Interviewer: The target is an Immunity protein 35 domain-containing protein from Streptomycetaceae: MTRDEAVEAARAHLREVYGDGPPTIVMLPELSVEHDAAWAVRFDSQEHIDTGDITQAPMVRVVAVFKDGSFVGFPPSAYTTEQSKTWLATGQRPRKPF

The starting binder is a nanobody, with residues numbered sequentially along the chain rather than by an antibody scheme: QVQLVESGGGMVQPGGSLRLSCAASGFTFSISNMSWVRRAPGKGPEWVSDIDHFLNFTYYADSVKGRFTISRDNAKNTLYLQMNSLKPEDTALYYCVKLGILGGGMSFSWGQGTQVTVSS

In silico complex, binder last:
Amino acid sequence: MTRDEAVEAARAHLREVYGDGPPTIVMLPELSVEHDAAWAVRFDSQEHIDTGDITQAPMVRVVAVFKDGSFVGFPPSAYTTEQSKTWLATGQRPRKPF
Amino acid sequence: QVQLVESGGGMVQPGGSLRLSCAASGFTFSISNMSWVRRAPGKGPEWVSDIDHFLNFTYYADSVKGRFTISRDNAKNTLYLQMNSLKPEDTALYYCVKLGILGGGMSFSWGQGTQVTVSS
Repeated sequence: MTRDEAVEAARAHLREVYGDGPPTIVMLPELSVEHDAAWAVRFDSQEHIDTGDITQAPMVRVVAVFKDGSFVGFPPSAYTTEQSKTWLATGQRPRKPF
Repeated sequence: QVQLVESGGGMVQPGGSLRLSCAASGFTFSISNMSWVRRAPGKGPEWVSDIDHFLNFTYYADSVKGRFTISRDNAKNTLYLQMNSLKPEDTALYYCVKLGILGGGMSFSWGQGTQVTVSS
């Protein structure tokens, strides 16, 4: 799965979640990160970018896109950085999220 | 209760550097998104930077990109802001902010701030 394919999968998911807005979704492909099993696709809102007001930013600004098609969605909010890295590398969810 | 204690502020000449620290307690730091916000004299709050807990993704205001670096140490429950190439315009009270969710909306917990003064 290429970066552009992962970005388009994330965009489709975000369109399903947010519709036509607000917030107005802006994908950040150059800041997105590939892991062994998944992409961490970054995004923001145009309203946050334009105003610099953090209250205009989406609460979660990353979508996990698994290369095998098993998952496209927001990371679990309870994952630490290390749990997130393991999940994106292997597809294995932690036994206890924290 | 959430406690955020900033330190490392001071007076510095233009072009100088400072490193701010924020000691956090009363919440699970390692799964919290964190931010730095500043307030210059006579102005409202201005967002500076934030860092997520997921992969430590960072975001910066245009006015500080390339000069400031946000970081965190989850083992020490500490947030940092490295400030290089400081300008008089960076003079402000700098706050550590915990970003959270309360009642279906975004919530903010603030420290007391640390003063940064950039003057010749």

How does it sit on the target?

Designer: CDR2 supplies most of the contacts, reaching target residues that include R42, V62, P75 and T81, while binder D50 forms a salt bridge with target R61. CDR3 rests on target I54, T55 and M59, and CDR1 and framework residue W47 also touch the target. All structures and binding effects here are computed, not measured.

Interviewer: What does the replacement F54W in CDR2 do?

Designer: It gives a large predicted gain and becomes the current lead. Phenylalanine lies against target V62, P75, S84, W87 and L88. Tryptophan sits against V60 and P75, keeps the backbone hydrogen bond to target S84, and adds one to the backbone of target P76. Its ring NH is a donor that phenylalanine lacks, which plausibly explains the gain.

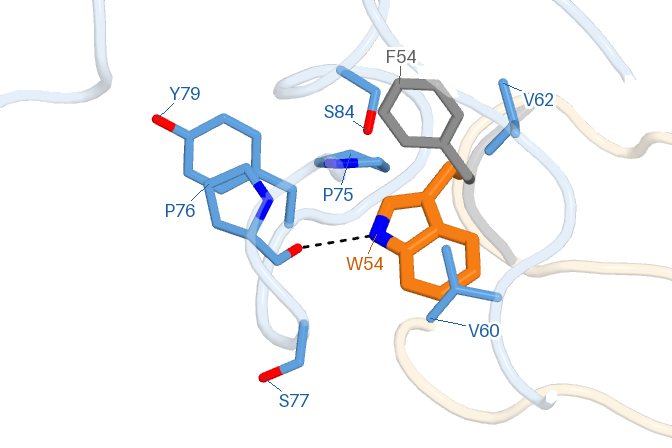
F54W beside target V60, P75, P76 and S84, with the old side chain gray, the new one orange and target residues blue. These views use one predicted model apiece and draw its polar contacts as dashes; the text counts only contacts that most of the models share.

Interviewer: What about I31Y in CDR1?

Designer: The modelled interaction gets weaker, so I31 stays. Both side chains contact target A78 and T80, suggesting that the ring adds bulk without finding a new partner.

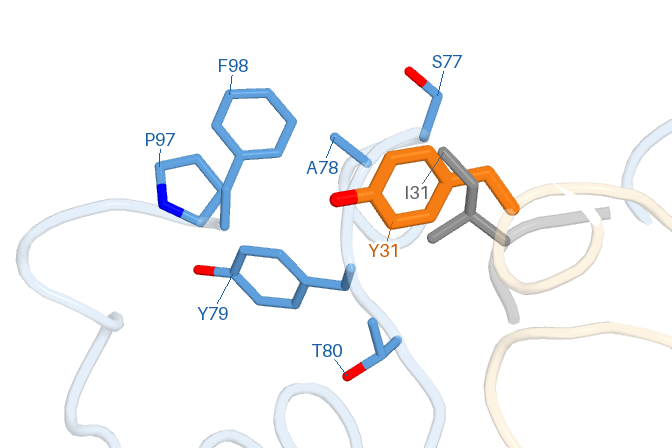
I31Y near target A78, Y79 and T80.

Interviewer: How does a candidate with both I31T and F57I fare?

Designer: It is predicted to improve binding, and both replacements carry forward. Threonine only grazes target A78, Y79 and T80. In CDR2, isoleucine keeps phenylalanine's contacts with target R42 and V62 but gives up V33 and A40. Among other shifts, binder N56 gains a hydrogen bond to target T81. This comparison cannot assign the credit to either replacement.

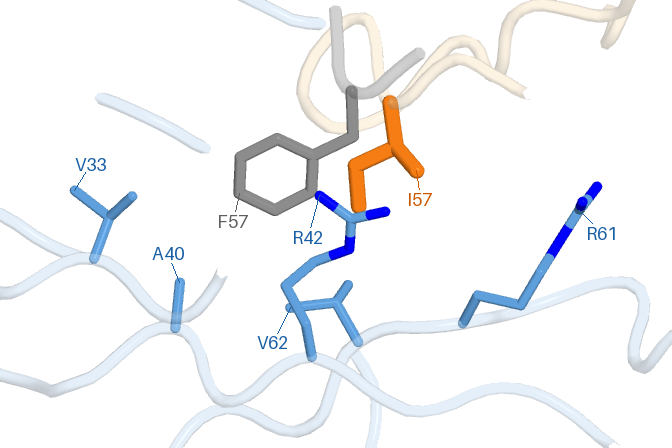
F57I among target V33, A40, R42 and V62.

Interviewer: And T31I, with I57 left in place?

Designer: That brings a predicted loss, so the current lead keeps T31. Isoleucine presses on target A78, where threonine makes only light contact. This isolates a preference for threonine, perhaps because a smaller, more polar side chain suits this target loop. Closer contact need not be more favorable.

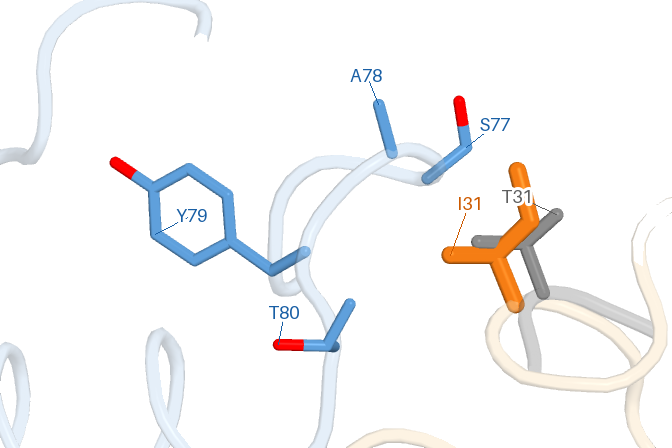
T31I alongside target S77, A78, Y79 and T80.

Interviewer: What happens with N56S and T58Q in CDR2?

Designer: The modelled interaction gets much weaker, and neither is kept. Serine still hydrogen-bonds to target T81, and glutamine, like threonine, only brushes target R42. Elsewhere, binder N33 loses its hydrogen bond to the backbone of target M59, and binder L55 leaves target V62. The local contacts do not explain so large a drop.

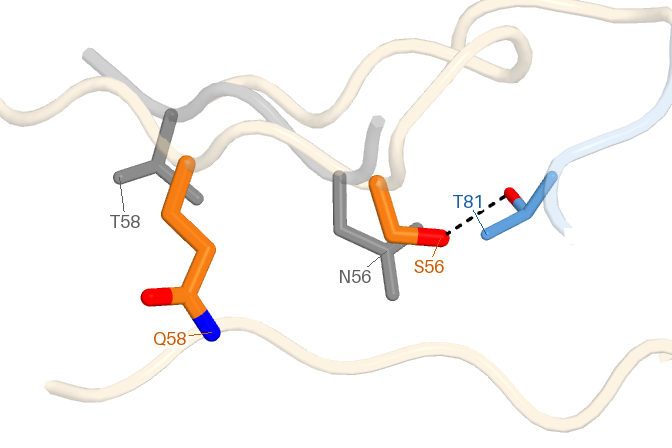
N56S and T58Q with target T81.

Interviewer: How about W54S together with L99I in CDR3?

Designer: The predicted loss is large, leaving the current lead unchanged. This candidate cannot be placed reliably on the target, so its contacts are unknown. In the lead, binder L99 touches target I54, while binder W54 lies against target V60, P75 and S77. Removing that large ring is a plausible cause, though the pair alone cannot establish it.

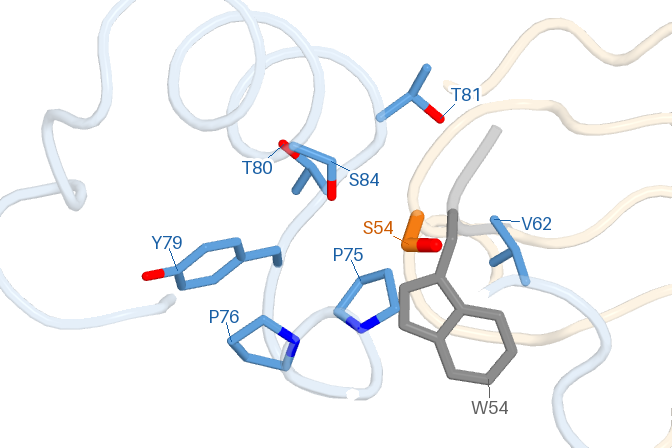
W54S near target P75, P76 and S84.

Interviewer: What does N33D do in CDR1?

Designer: It is predicted to impair binding greatly, so N33 remains. Asparagine rests on target M59 and hydrogen-bonds to its backbone, whereas aspartate hardly reaches it. The shapes are similar, but aspartate has no side-chain donor and brings a negative charge, which may be costly beside a nonpolar methionine.

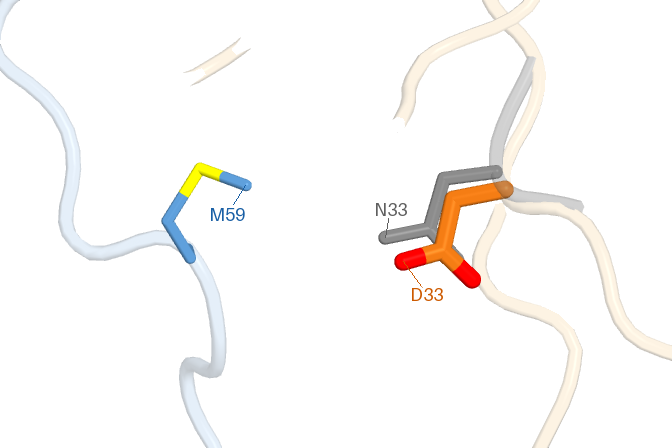
N33D next to target M59.

Interviewer: And D50Q in CDR2?

Designer: There is a large predicted loss, and D50 is retained. Aspartate contacts target I54 and pairs with the positive charge of target R61. No dependable bound arrangement emerges for glutamine. Being neutral, it cannot form that salt bridge, which is the likely problem.

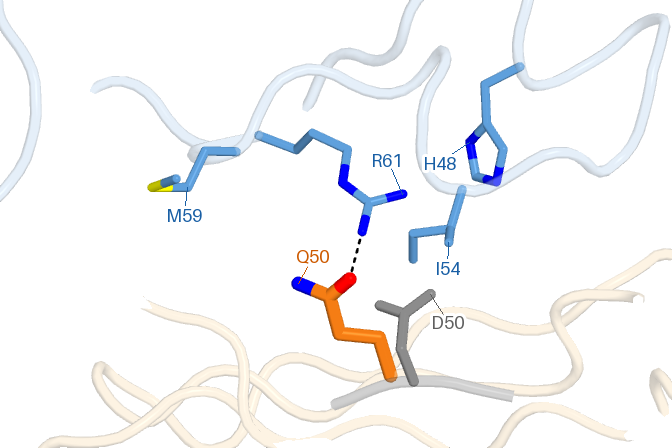
D50Q with target H48, I54, M59 and R61.

Interviewer: How does W54T compare with the current lead?

Designer: Its modelled interaction is far weaker, so tryptophan stays. Threonine keeps contact with target P75 and the backbone hydrogen bond to S84, but loses V60, S77 and the bond to P76. Neighboring binder H53 also loses its bond to the backbone of target Y79. A short side chain seems unable to fill this site.

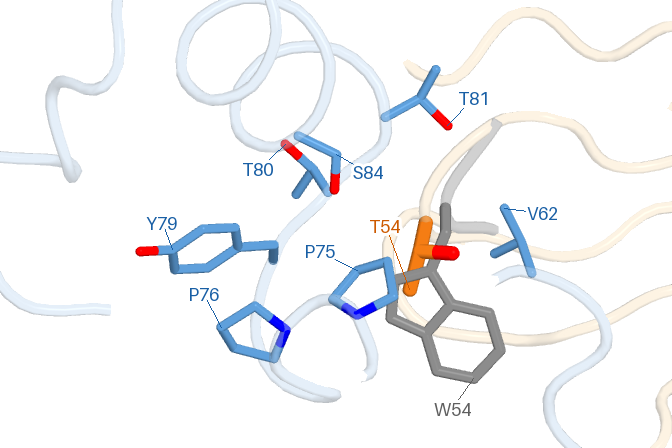
W54T beside target P75, P76, Y79 and S84.

Interviewer: What about combining W54F and I57L?

Designer: This candidate shows a large predicted loss and is set aside. Phenylalanine retains target P75 and the backbone bond to S84, but not V60, S77 or the P76 bond. Leucine meets target R42 and V62 just as isoleucine does. The contact changes point toward binder position 54, but leucine's different branching could also matter.

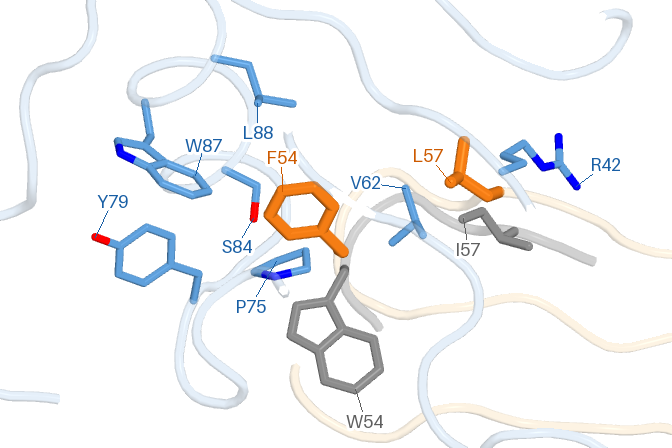
W54F and I57L among target R42, V62, P75 and S84.

Interviewer: What comes of T31N?

Designer: It is predicted to impair binding severely, and T31 stays. Threonine skims target A78, Y79 and T80, while the asparagine candidate has no trustworthy placement to explain the result. Polarity alone is apparently insufficient. Threonine's compact, branched shape may be what sets it apart from asparagine and the bulkier isoleucine and tyrosine.

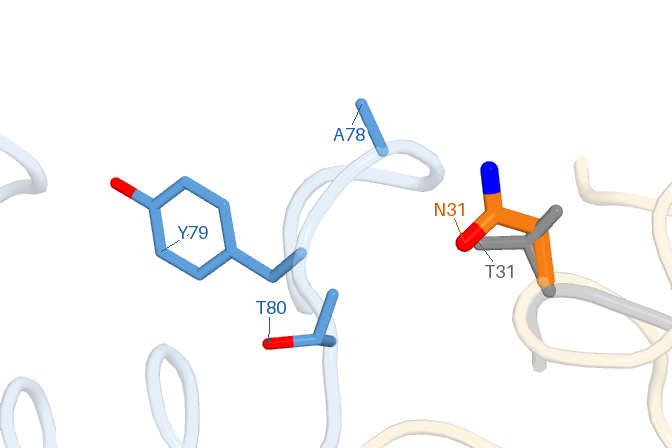
T31N near target A78, Y79 and T80.

Interviewer: And Y59Q in CDR2 with I101L in CDR3?

Designer: Together they make the modelled interaction much weaker, so neither carries forward. Tyrosine leans on target H48, whereas glutamine only grazes R42, D44, H48 and R61. Binder position 101 contacts target M59 either way. Lost aromatic packing may contribute, but binder N33 and D50 also lose contacts, and neither replacement is isolated.

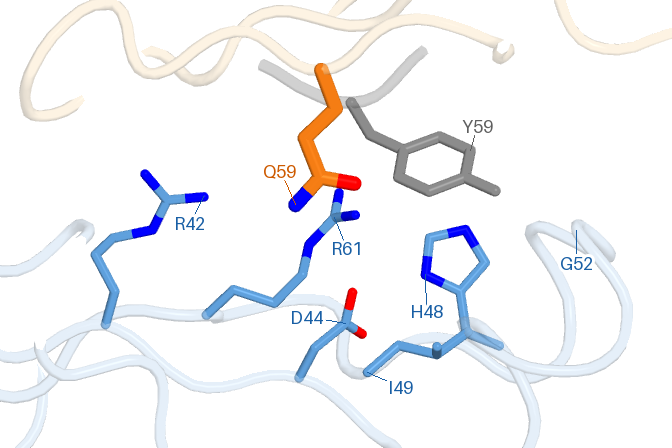
Y59Q among target R42, D44, H48 and R61.

Interviewer: What does L99I do by itself?

Designer: It yields a predicted gain and becomes the current lead. Leucine touches target I54, while isoleucine reaches both I54 and M59. Branching closer to the backbone seems to fit this hydrophobic patch, even though binder N33 loses its hydrogen bond to target M59. The result also implicates W54S in the earlier pair's predicted loss.

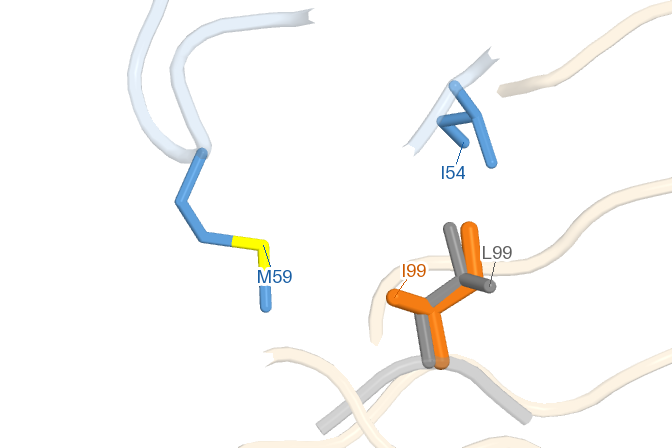
L99I beside target I54 and M59.

Interviewer: How does W54F alone fare in this background?

Designer: The modelled interaction gets weaker, so tryptophan is kept. Here phenylalanine preserves the packing against target V60, P75 and S77 and the backbone bond to S84. It lacks the bond to target P76, and binder H53 loses its bond to the backbone of target S77. That suggests tryptophan offers useful hydrogen bonding as well as aromatic surface.

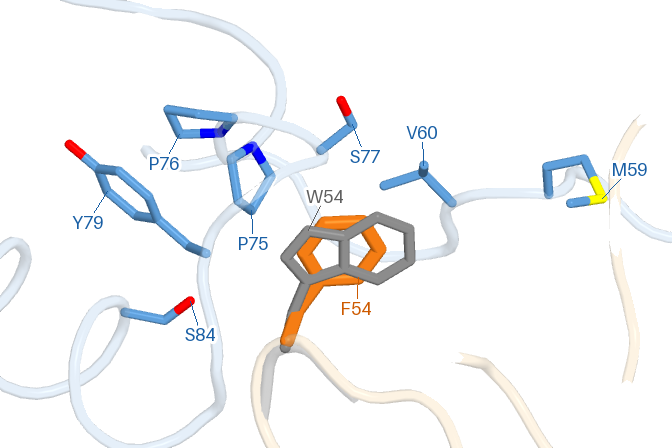
W54F with target V60, P75, P76 and S77.

Interviewer: And W54G?

Designer: The predicted loss is large, and the current lead stands. No reliable pose is available for this candidate. Glycine has no side chain to cover target V60, P75 and S77 or to bond with P76, and it may also loosen CDR2.

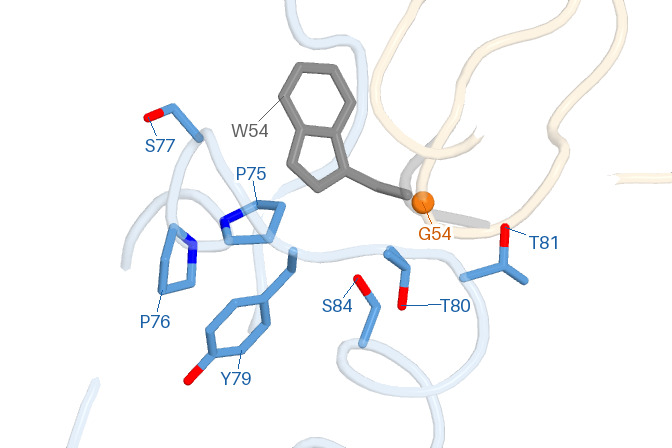
W54G, laid onto the earlier design's pose, near target P75, P76, S77 and S84.

Interviewer: What about Y59H?

Designer: Predicted binding is essentially unchanged, so Y59 stays. Tyrosine contacts target H48 and G52, and histidine keeps H48. Elsewhere, binder N33 regains its bond to target M59, while binder H53 loses its bond to target S77. A smaller aromatic ring appears adequate here.

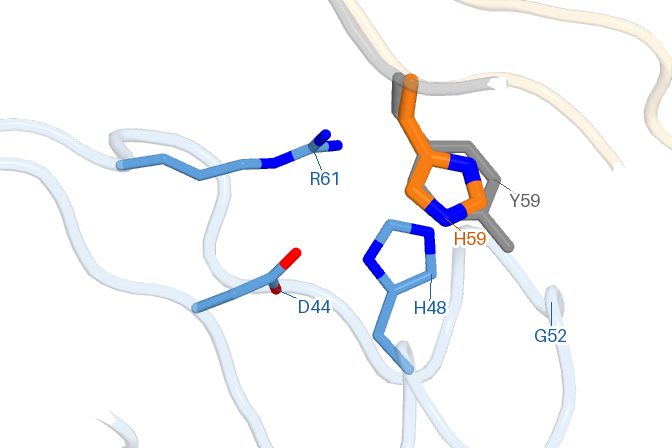
Y59H alongside target D44, H48, G52 and R61.

Interviewer: Which candidate ranks highest overall?

Designer: The one carrying I31T, F54W, F57I and L99I. It has a confidently modelled interface and a large predicted gain over the start. Its sequence is: QVQLVESGGGMVQPGGSLRLSCAASGFTFSTSNMSWVRRAPGKGPEWVSDIDHWLNITYYADSVKGRFTISRDNAKNTLYLQMNSLKPEDTALYYCVKIGILGGGMSFSWGQGTQVTVSS

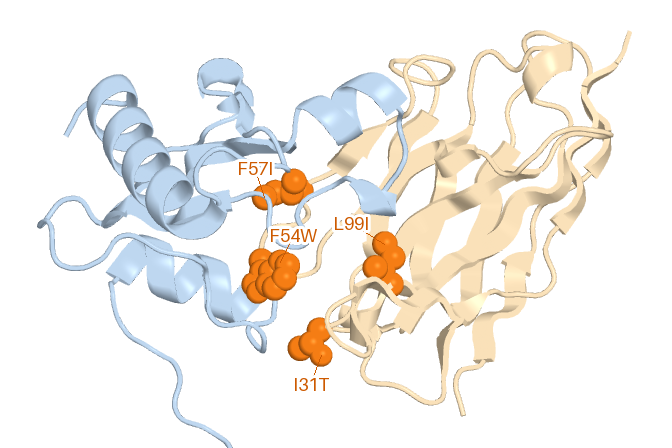
The whole final complex, with the target pale blue, the binder pale orange and the side chains that differ from the start as orange spheres.

Interviewer: So what does this target want from a binder?

Designer: The predictions favor an interface centered on CDR2. They favor tryptophan at binder position 54, covering target V60, P75 and S77 while hydrogen-bonding to P76, and aspartate at 50, opposite target R61. Binder H53 and N56 add hydrogen bonds along target S77 to T81, and binder I57 supplies nonpolar contact with target R42 and V62. At binder position 59, either tyrosine or histidine serves against target H48.

In CDR3, hydrophobic side chains cover target I54, T55 and M59, with isoleucine preferred to leucine at 99. In CDR1, the predictions favor compact threonine at 31 and neutral asparagine at 33. They argue against shrinking binder residue 54, neutralizing 50, putting a negative charge at 33, or using a bulky residue or asparagine at 31. The pairs N56S with T58Q and Y59Q with I101L are also disfavored, though each replacement's share remains unresolved.